# A helical minibinder against the C-terminal domain of HrpB

The surface this binder covers begins with short helices near the start of the target chain, crosses the edge of a strand, and ends among loops rich in arginine. It belongs to a bacterial protein containing the C-terminal domain of the ATP-dependent RNA helicase HrpB. The binder has 77 residues and meets it mainly through helices.

Target sequence: MCEVLWGMLSYGQQQEVRSIAPSHITVPAGSEIRLEYRLGTEAPVLRVRLQECFGLADTPAVDRGRRPVLMELLSPGFKPVQLTSDLRSFWSGTYFEVRKELRRRYPKHSWPENPLEAEAVRGVQKRR

Starting binder: DDDDDDDDDDKEVIKIFLKELYQEMKDENFKNRLAFLARIALERPNPKYYKIFAYILKKMFKDEYRRFKRRRRRRRR

Structure prediction before any mutation:
């Protein structure tokens, strides 16, 4: 949002706008990702690499939690892998099918069997 | 009902605001985000959302807003 426009809003108005229509969402890997608002959809799209979402149990939502975003999950090469508004269901099912392919194509990346307890990363497997 | 008398206090800010909003309006995502906010305000008439959206529209499209108000007053008769 333009800084001049933002500055004309009170603090409470700014908080209200952020709670309804945020411009960005921060994912577990620490990336601040701009939401894509599209006409004709219920909620904006969050385009994010799958490995940046490890540890994220539920789909982020806008409109004070009422509208889950449409997640476009990407490969490390930023190619579409899966669309979902139900991240919890994805982790429990489809993730394991996608994991087989991603382990083959991206063997230097970590593709954990339990993604909810894994550390989210932006790149290849990191040492701690 | 606001007249333009308040514009004297904020004219330079408003001019800068409109220039920056014009560039933001070329950003399709910003336009769609505003449309999303407007839709939420219409679905749930909340004075906070409506006031913020109305304020933004009034400042962004001052001339269009004045023409809209004149047309609406005439048509209500």
């Amino acid at each position: 949002m333009c800084e001049v426009l933002w500055g004309m809003l009170s603090y409470g108005q700014q908080q209200e706008v952020r709670s309804i229509a945020p411009s960005h969402i921060t994912v577990p890997a620490g990336s601040e990702i701009r939401l894509e608002y599209r006409l004709g959809t219920e909620a904006p799209v969050l385009r994010v690499r799958l490995q940046e979402c490890f540890g994220l149990a539920d789909t982020p939502a806008v409109d004070r939690g009422r509208r889950p975003v449409l997640m476009e999950l990407l490969s490390p090469g930023f190619k579409p892998v899966q669309l979902t508004s139900d991240l919890r269901s994805f982790w429990s099912g489809t993730y394991f099918e996608v994991r087989k392919e991603l382990r083959r194509r991206y063997p230097k990346h970590s593709w954990p069997e339990n993604p909810l307890e894994a550390e989210a990363v932006r790149g290849v497997q990191k040492r701690r | 009902d606001d007249d333009d008398d308040d514009d004297d206090d904020d004219k330079e800010v408003i001019k800068i605001f409109l220039k920056e909003l014009y560039q933001e309006m070329k950003d399709e995502n910003f336009k769609n985000r505003l449309a999303f906010l407007a839709r939420i305000a219409l679905e749930r008439p909340n004075p906070k959302y409506y006031k913020i959206f109305a304020y933004i529209l009034k400042k962004m499209f001052k001339d269009e807003y004045r023409r809209f108000k004149r047309r609406r007053r005439r048509r209500r008769r």

Nothing here has been measured in a lab: the structures and all effects on binding are a model's predictions. Each variant carries several replacements in the binder and is compared with the baseline, the best design up to that point.

## The center and flanks of the interface

The first variant combines R33I and F36Y in the binder's second helix. Arg33 hydrogen-bonds to the backbone of target Ala21 and lies against Ser23 and Tyr37, while Phe36 nestles among target Ala21, Tyr37, Val62 and Arg67. Predicted binding is much weaker, and the model finds no reliable pose. Isoleucine cannot make arginine's side-chain hydrogen bond, and tyrosine's hydroxyl may fit poorly in the pocket. Either could be responsible.

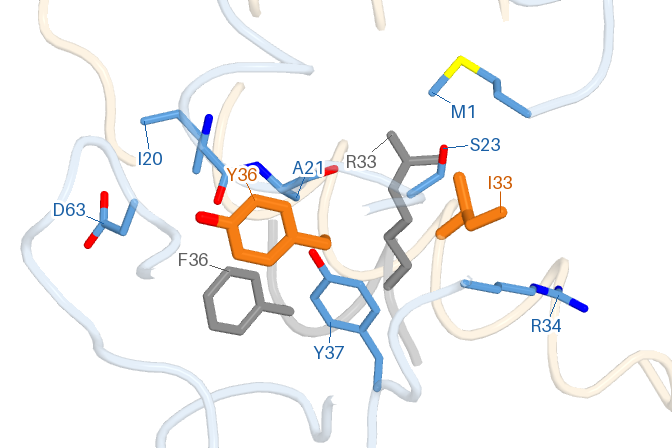
R33I and F36Y laid onto the earlier pose near target Ala21, Ser23 and Tyr37, with old side chains gray, new ones orange and target residues blue. Each close-up shows one of several predicted models, with close polar atoms joined by dashes; a bond that most other predictions lack is treated as absent in the text.

Next come E24Y, K48R and I52L. Glu24, in the first helix, touches target Cys2. In the third helix, Lys48 has no lasting partner and Ile52 only grazes target Gln13. This variant is predicted to bind more tightly, and all three replacements enter the baseline.

The pose shifts: Leu52 rests on target Glu16, binder Phe30 and Arg33 reach target Trp6, and binder Phe17 leaves target Leu5 and Met8. Tyr24 makes no steady contact, and Arg48 sits near the like charge of target Arg64. The gain may therefore come from the new seating as a whole.

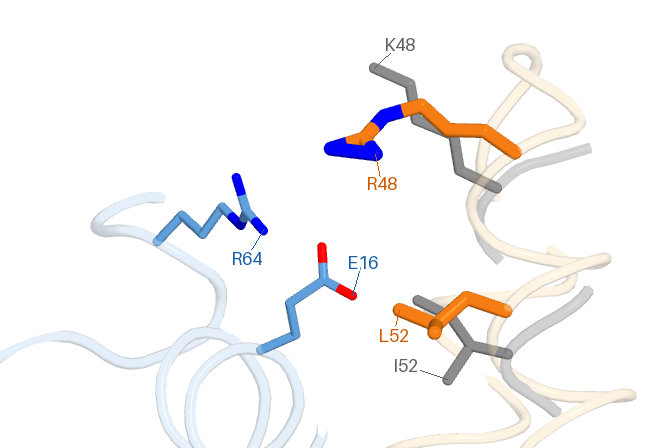
I52L and K48R near target Glu16 and Arg64, with the old binder laid onto the new pose.

E43K reverses a charge that forms a salt bridge with target Arg67, and its companion M60I alters a methionine lying on target Leu5, Trp6 and Leu9. Predicted binding is reduced, so the baseline stands. Ile60 keeps the same neighbors, but Lys43 now faces Arg67 with a like charge. Repulsion is a plausible cause, though the branched isoleucine may also fit less well.

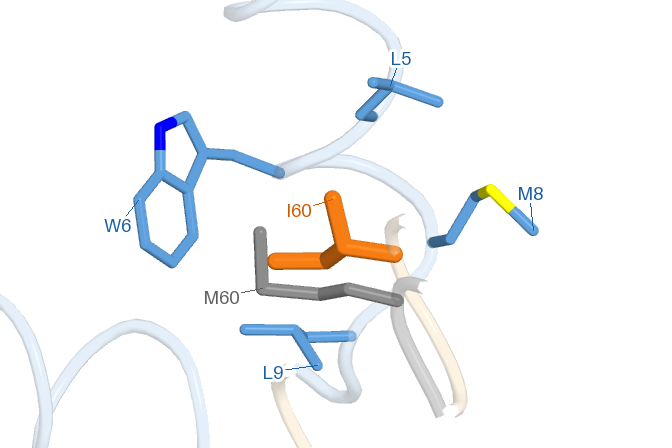
M60I beside target Leu5, Trp6, Met8 and Leu9.

## Along the second helix

N29Y, R33T and I40Y arrive together. Asn29 hydrogen-bonds to the backbone of target Leu35 and Tyr37, Arg33 bonds to that of Ala21, and Ile40 sits against target Ile20, Asp63 and Arg67. The variant is predicted to bind far more weakly, with no dependable placement. Threonine is probably too short to stand in for arginine, and the tyrosines may crowd their sites.

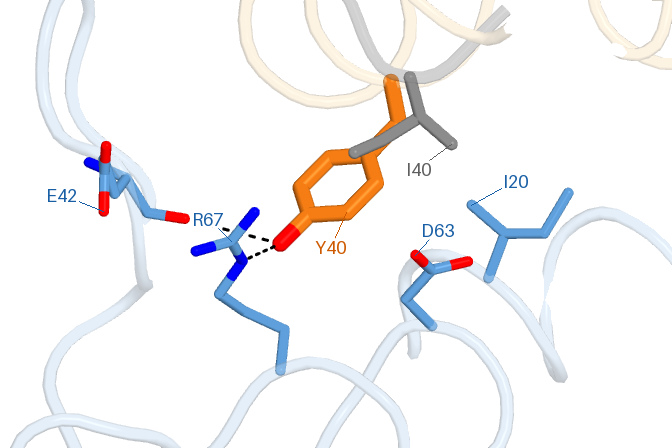
I40Y among target Ile20, Glu42, Asp63 and Arg67.

Another variant brings F30W, N32I and E43Y. Phe30 covers target Cys2, Leu5 and Trp6, Asn32 hydrogen-bonds to the backbone of target Tyr37, and Glu43 pairs with target Arg67. Predicted binding is sharply reduced, and the pose becomes uncertain. Isoleucine and tyrosine cannot reproduce the hydrogen bond and salt bridge, respectively, and tryptophan may be the wrong shape for the patch.

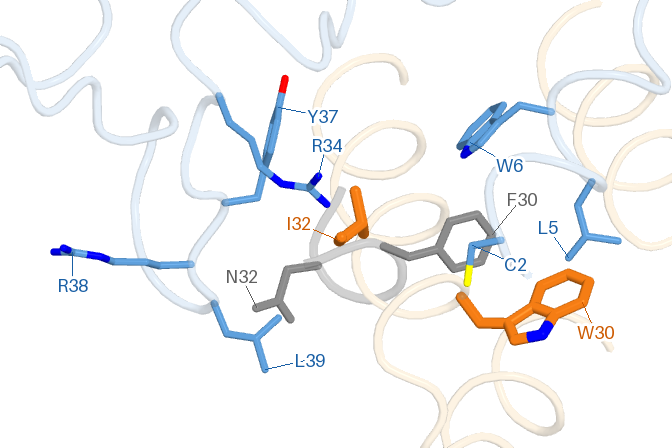
N32I and F30W laid onto the earlier pose, near target Cys2, Leu5, Trp6, Tyr37 and Leu39.

F30Y adds a hydroxyl to that same ring over target Leu5 and Trp6. It comes with R39Y, at an arginine that bonds to the backbone of target Thr41 while sitting near Arg67. With this pair, predicted binding is far weaker and no clear complex emerges. Any relief from repulsion may be outweighed by losing the backbone bond or by burying a polar group.

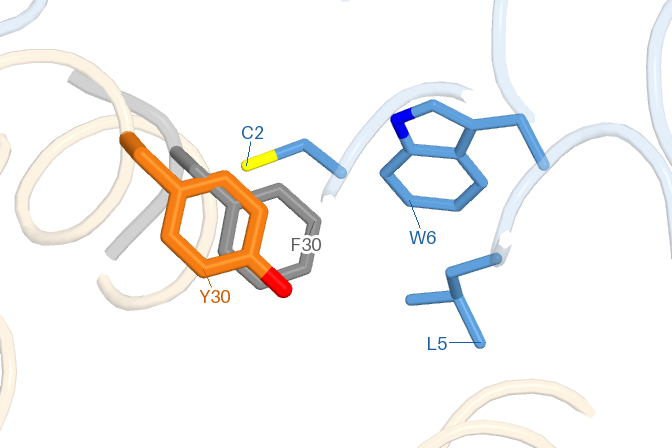
F30Y against target Cys2, Leu5 and Trp6.

F36Y and R39Y are then combined with R44K. Phe36 occupies the pocket by target Tyr37 and Val62, Arg39 holds the Thr41 backbone, and Arg44, in a binder loop, forms a salt bridge with target Asp63. The variant is predicted to bind much more weakly and has no trustworthy pose. Lysine preserves the charge, so suspicion falls more on the tyrosines, each of which appeared in an earlier loss.

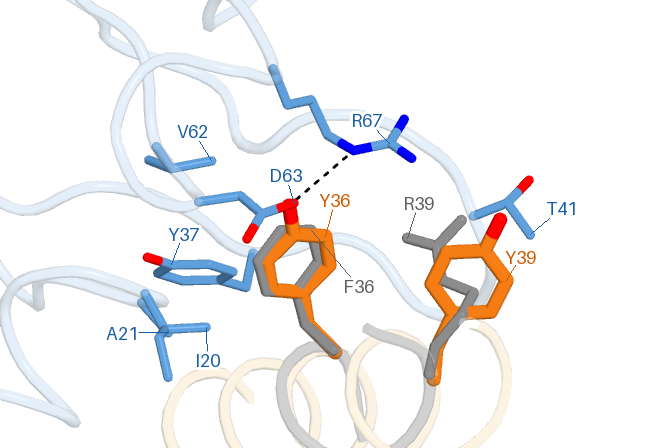
F36Y and R39Y near target Ala21, Tyr37, Thr41, Val62 and Arg67.

## The strand edge and the pocket beside Tyr37

The following variant pairs N29H with Y55H. Asn29 bonds to the backbone of target Leu35 and Tyr37, and Tyr55 leans on target Gln13. Predicted binding is improved, and both histidines are carried forward.

His29 keeps the bond to Leu35 and gives up the one to Tyr37, but now rests against target Arg34 and hydrogen-bonds to it. A compact polar ring may suit this edge better than the larger tyrosine tried earlier. His55 hardly reaches Gln13, yet binder Leu52 now touches that residue and binder Lys59 bonds to the backbone of target Met8, so either end could contribute.

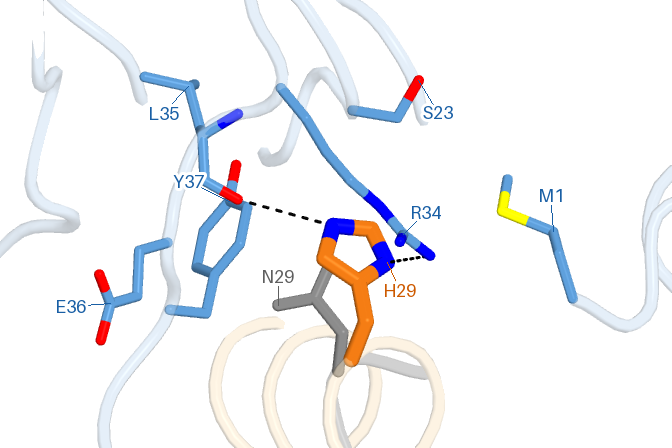
N29H beside target Ser23, Arg34, Leu35 and Tyr37.

F36L changes the ring next to target Tyr37 and Val62, while K59E changes the lysine just seen bonding to Met8. Here predicted binding is greatly reduced, and the model cannot settle on a pose. Leucine probably underfills the pocket, and glutamate cannot donate a hydrogen bond as lysine does.

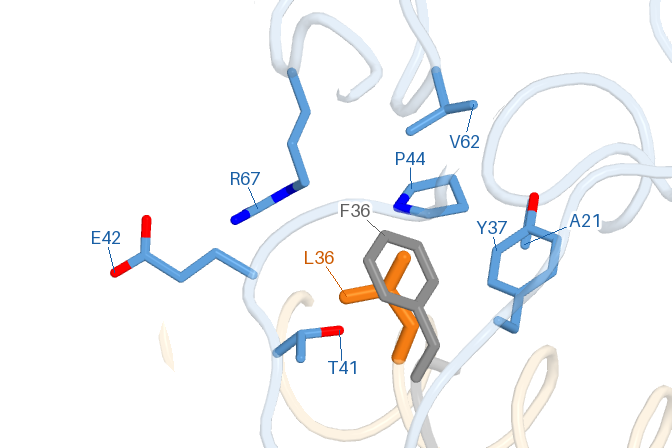
F36L among target Ala21, Tyr37, Pro44, Val62 and Arg67.

The pocket is revisited with F36M, alongside L34M and L52T. Besides Phe36, these affect Leu34, which brushes target Trp6, and Leu52, which lies across target Gln13 and Glu16. Predicted binding is again much weaker. Met36 stays on Tyr37 but trades Ala21, Val62 and Arg67 for target Glu42 and Ala43. Thr52 loses Glu16, and Met34 only skims target Val17. Together with the tyrosine and leucine variants, this suggests a pocket that fits phenylalanine closely.

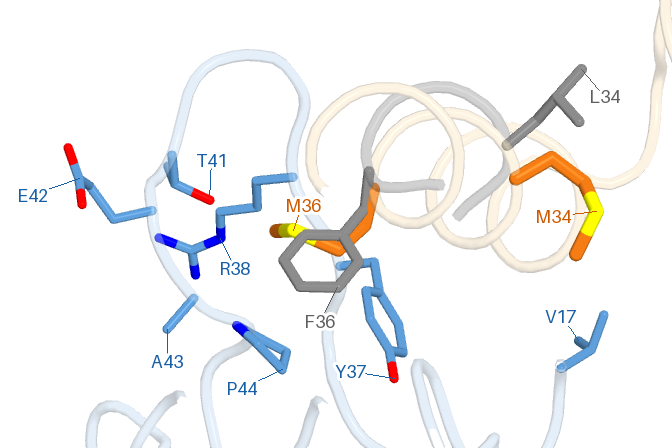
F36M and L34M near target Val17, Tyr37, Glu42 and Ala43.

## The Leu5–Trp6 patch and neighboring loops

F30L and N32V replace the ring on target Cys2, Leu5 and Trp6 and the amide bonded to the Tyr37 backbone. The result is predicted to bind far more weakly, without a credible pose. Leucine offers less flat surface than phenylalanine and valine has no polar group, so both contacts may suffer.

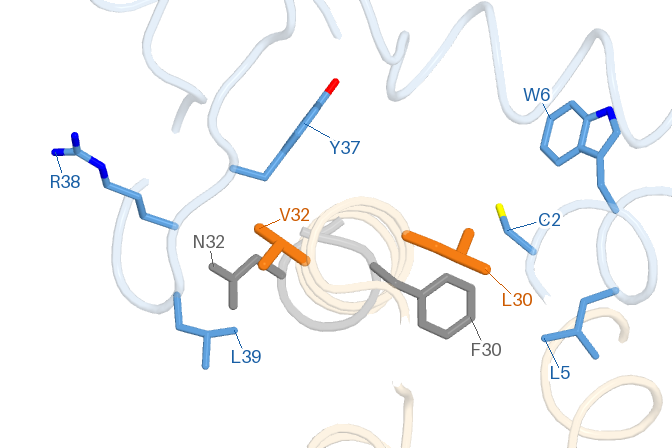
N32V and F30L near target Cys2, Leu5, Trp6, Tyr37 and Leu39.

F30W returns with R44H and M60E. Phe30 and Met60 share the target's Leu5–Trp6 patch, and Arg44 pairs with target Asp63. Predicted binding is heavily reduced, with the binder's position unresolved. Glutamate would put a charge on a greasy surface, and the shorter, mostly neutral histidine is unlikely to keep the salt bridge.

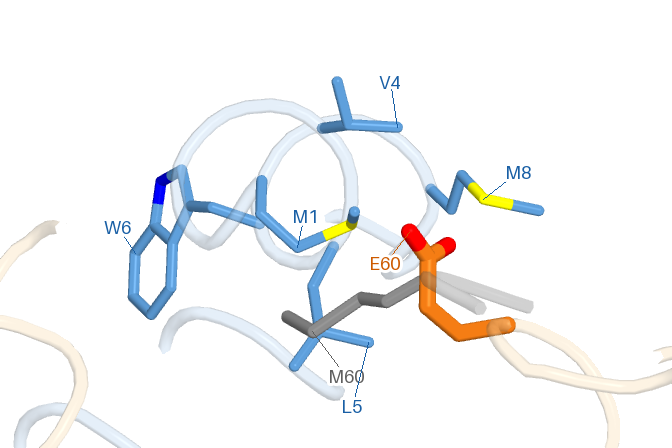
M60E beside target Val4, Leu5, Trp6 and Met8.

In A35L and I40M, the starting points are an alanine just within reach of target Leu39 and an isoleucine against target Ile20, Asp63 and Arg67. Predicted binding is essentially unchanged, and the baseline is kept. Leu35 still makes only glancing contact, while Met40 retains isoleucine's partners. Position 40 seems to accept a flexible nonpolar chain, whatever trouble the bulkier tyrosine may have caused.

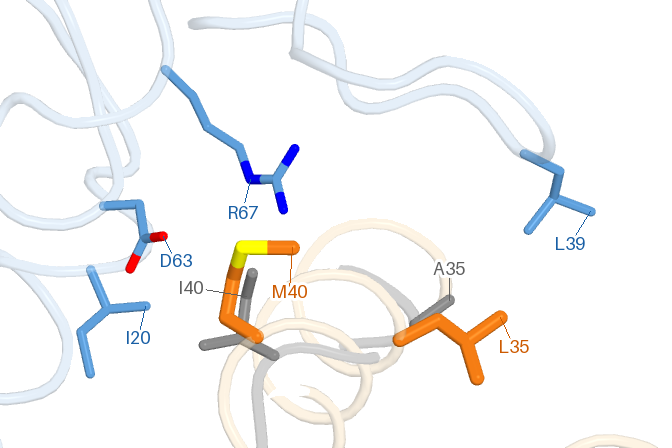
I40M and A35L near target Ile20, Leu39, Asp63 and Arg67.

## The third helix

Y49R and M60F alter opposite ends of this helix, where Tyr49 touches target Ile20 and Met60 touches Leu5 and Trp6. Predicted binding is substantially weaker. Phe60 keeps its neighbors and adds target Leu9, whereas Arg49 gives up Ile20 and sits close to target Arg64. Charge repulsion is a likely contributor, although the stiff ring at position 60 could also be costly.

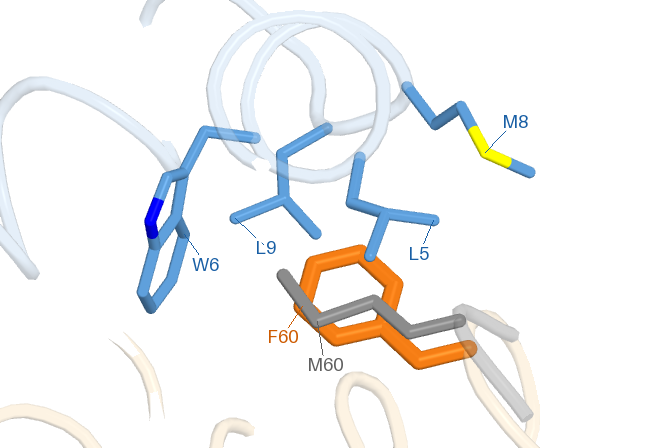
M60F against target Leu5, Trp6, Met8 and Leu9.

K31R accompanies R48F. Lys31 scarcely touches target Leu39, while Arg48 by now forms a salt bridge with target Glu16, despite the nearby Arg64. This variant is predicted to bind more weakly. Arg31 finds no steady partner, and Phe48 rests on Glu16, which binder Leu52 no longer touches. A ring is probably a poor substitute for the ion pair.

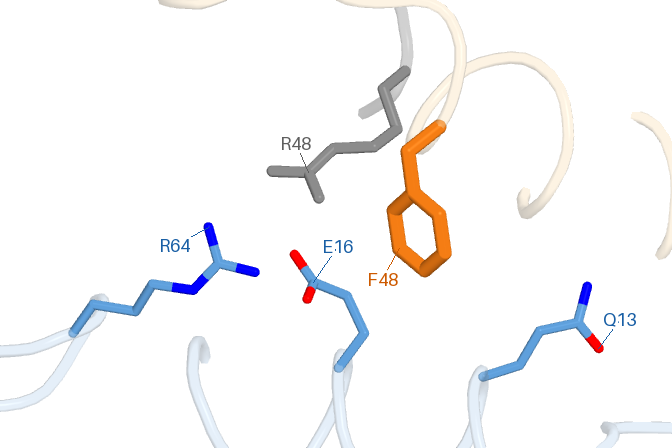
R48F near target Gln13, Glu16 and Arg64.

M60L is tried with F30W and N32Y. Met60 and Phe30 both lie on target Leu5 and Trp6, and Asn32 bonds to the Tyr37 backbone. Predicted binding is far weaker, and no convincing pose remains. Reshaping both sides of the patch while removing the small amide may be too disruptive, but the effects cannot be separated.

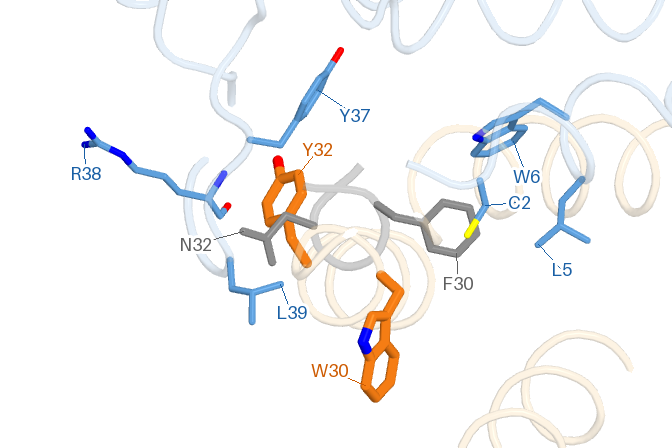
N32Y and F30W laid onto the earlier pose, near target Leu5, Trp6, Tyr37 and Leu39.

Y49D and H55R replace the tyrosine on target Ile20 and the histidine at the fringe of Gln13. Predicted binding is stronger, and both join the baseline.

Asp49 forms a salt bridge with target Arg64. Arg55 remains marginal at Gln13, which binder Ile56 now touches, and His29 loses its bond to target Leu35. Since arginine at position 49 accompanied a loss and aspartate a gain, matching the charge of Arg64 is the likeliest explanation, though neither was tested alone.

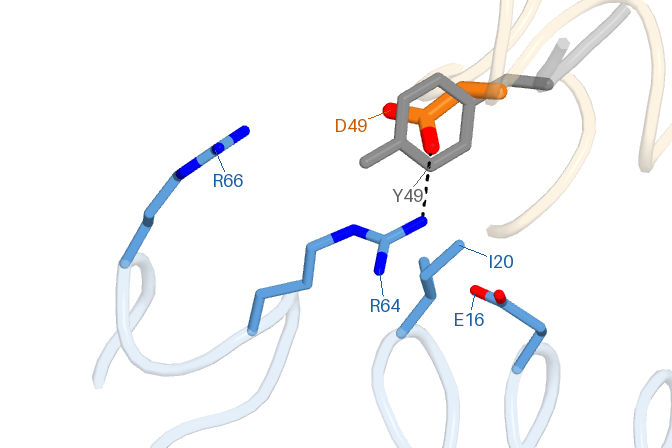
Y49D near target Glu16, Ile20, Arg64 and Arg66.

Y22R, K59R and M60I change a tyrosine with no steady target contact, a lysine now lying on target Leu9, and the methionine on Leu5 and Trp6. Predicted binding is greatly reduced, and the baseline holds. Arg22 stays out of contact and Arg59 bonds to the backbone of target Met8. Ile60 loses Trp6, and binder Phe61 loses Leu5. A looser grip on this patch may contribute, but the contacts do not fully explain so large a drop.

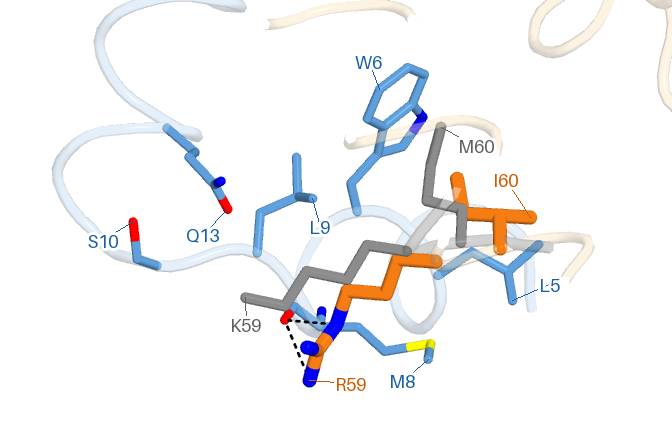
M60I and K59R near target Leu5, Trp6, Met8 and Leu9.

## What this surface asks of a binder

The best design carries E24Y, N29H, K48R, Y49D, I52L and, by way of histidine, Y55R. It is predicted to bind much more tightly than the starting binder, with a confidently modelled interface.

Final binder: DDDDDDDDDDKEVIKIFLKELYQYMKDEHFKNRLAFLARIALERPNPRDYKLFARILKKMFKDEYRRFKRRRRRRRR

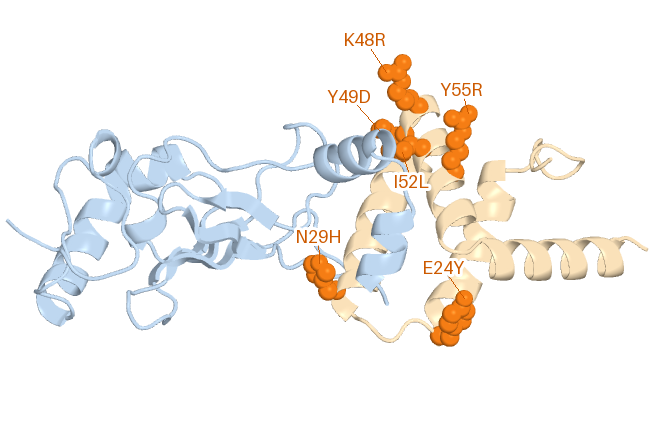
The whole final complex, with the target pale blue, the binder pale orange and side chains that differ from the start as orange spheres.

The predictions favor a nonpolar core with particular shapes. Binder Phe36 fills the pocket by target Tyr37 and Val62, and binder Phe30 and Met60 cover target Leu5 and Trp6. Every variant altering one of these three lost ground, though always with other replacements present. Binder Leu37 and Ile40 cover target Ile20, with methionine apparently acceptable at 40, and binder Leu52 lies across target Gln13 and Glu16.

Around that core, the predictions favor hydrogen bonds from binder Asn32, Arg33 and Arg39 to the target's backbone, and from binder His29 to target Arg34. They also favor matched charges, with binder Arg44 facing target Asp63 and binder Asp49 facing target Arg64. The changes to avoid, on this computed evidence, are resizing the two phenylalanines or adding hydroxyls to them, trading the backbone-binding residues for nonpolar or aromatic ones, and placing positive charge at binder positions 43 or 49, opposite the target's arginine-rich loop.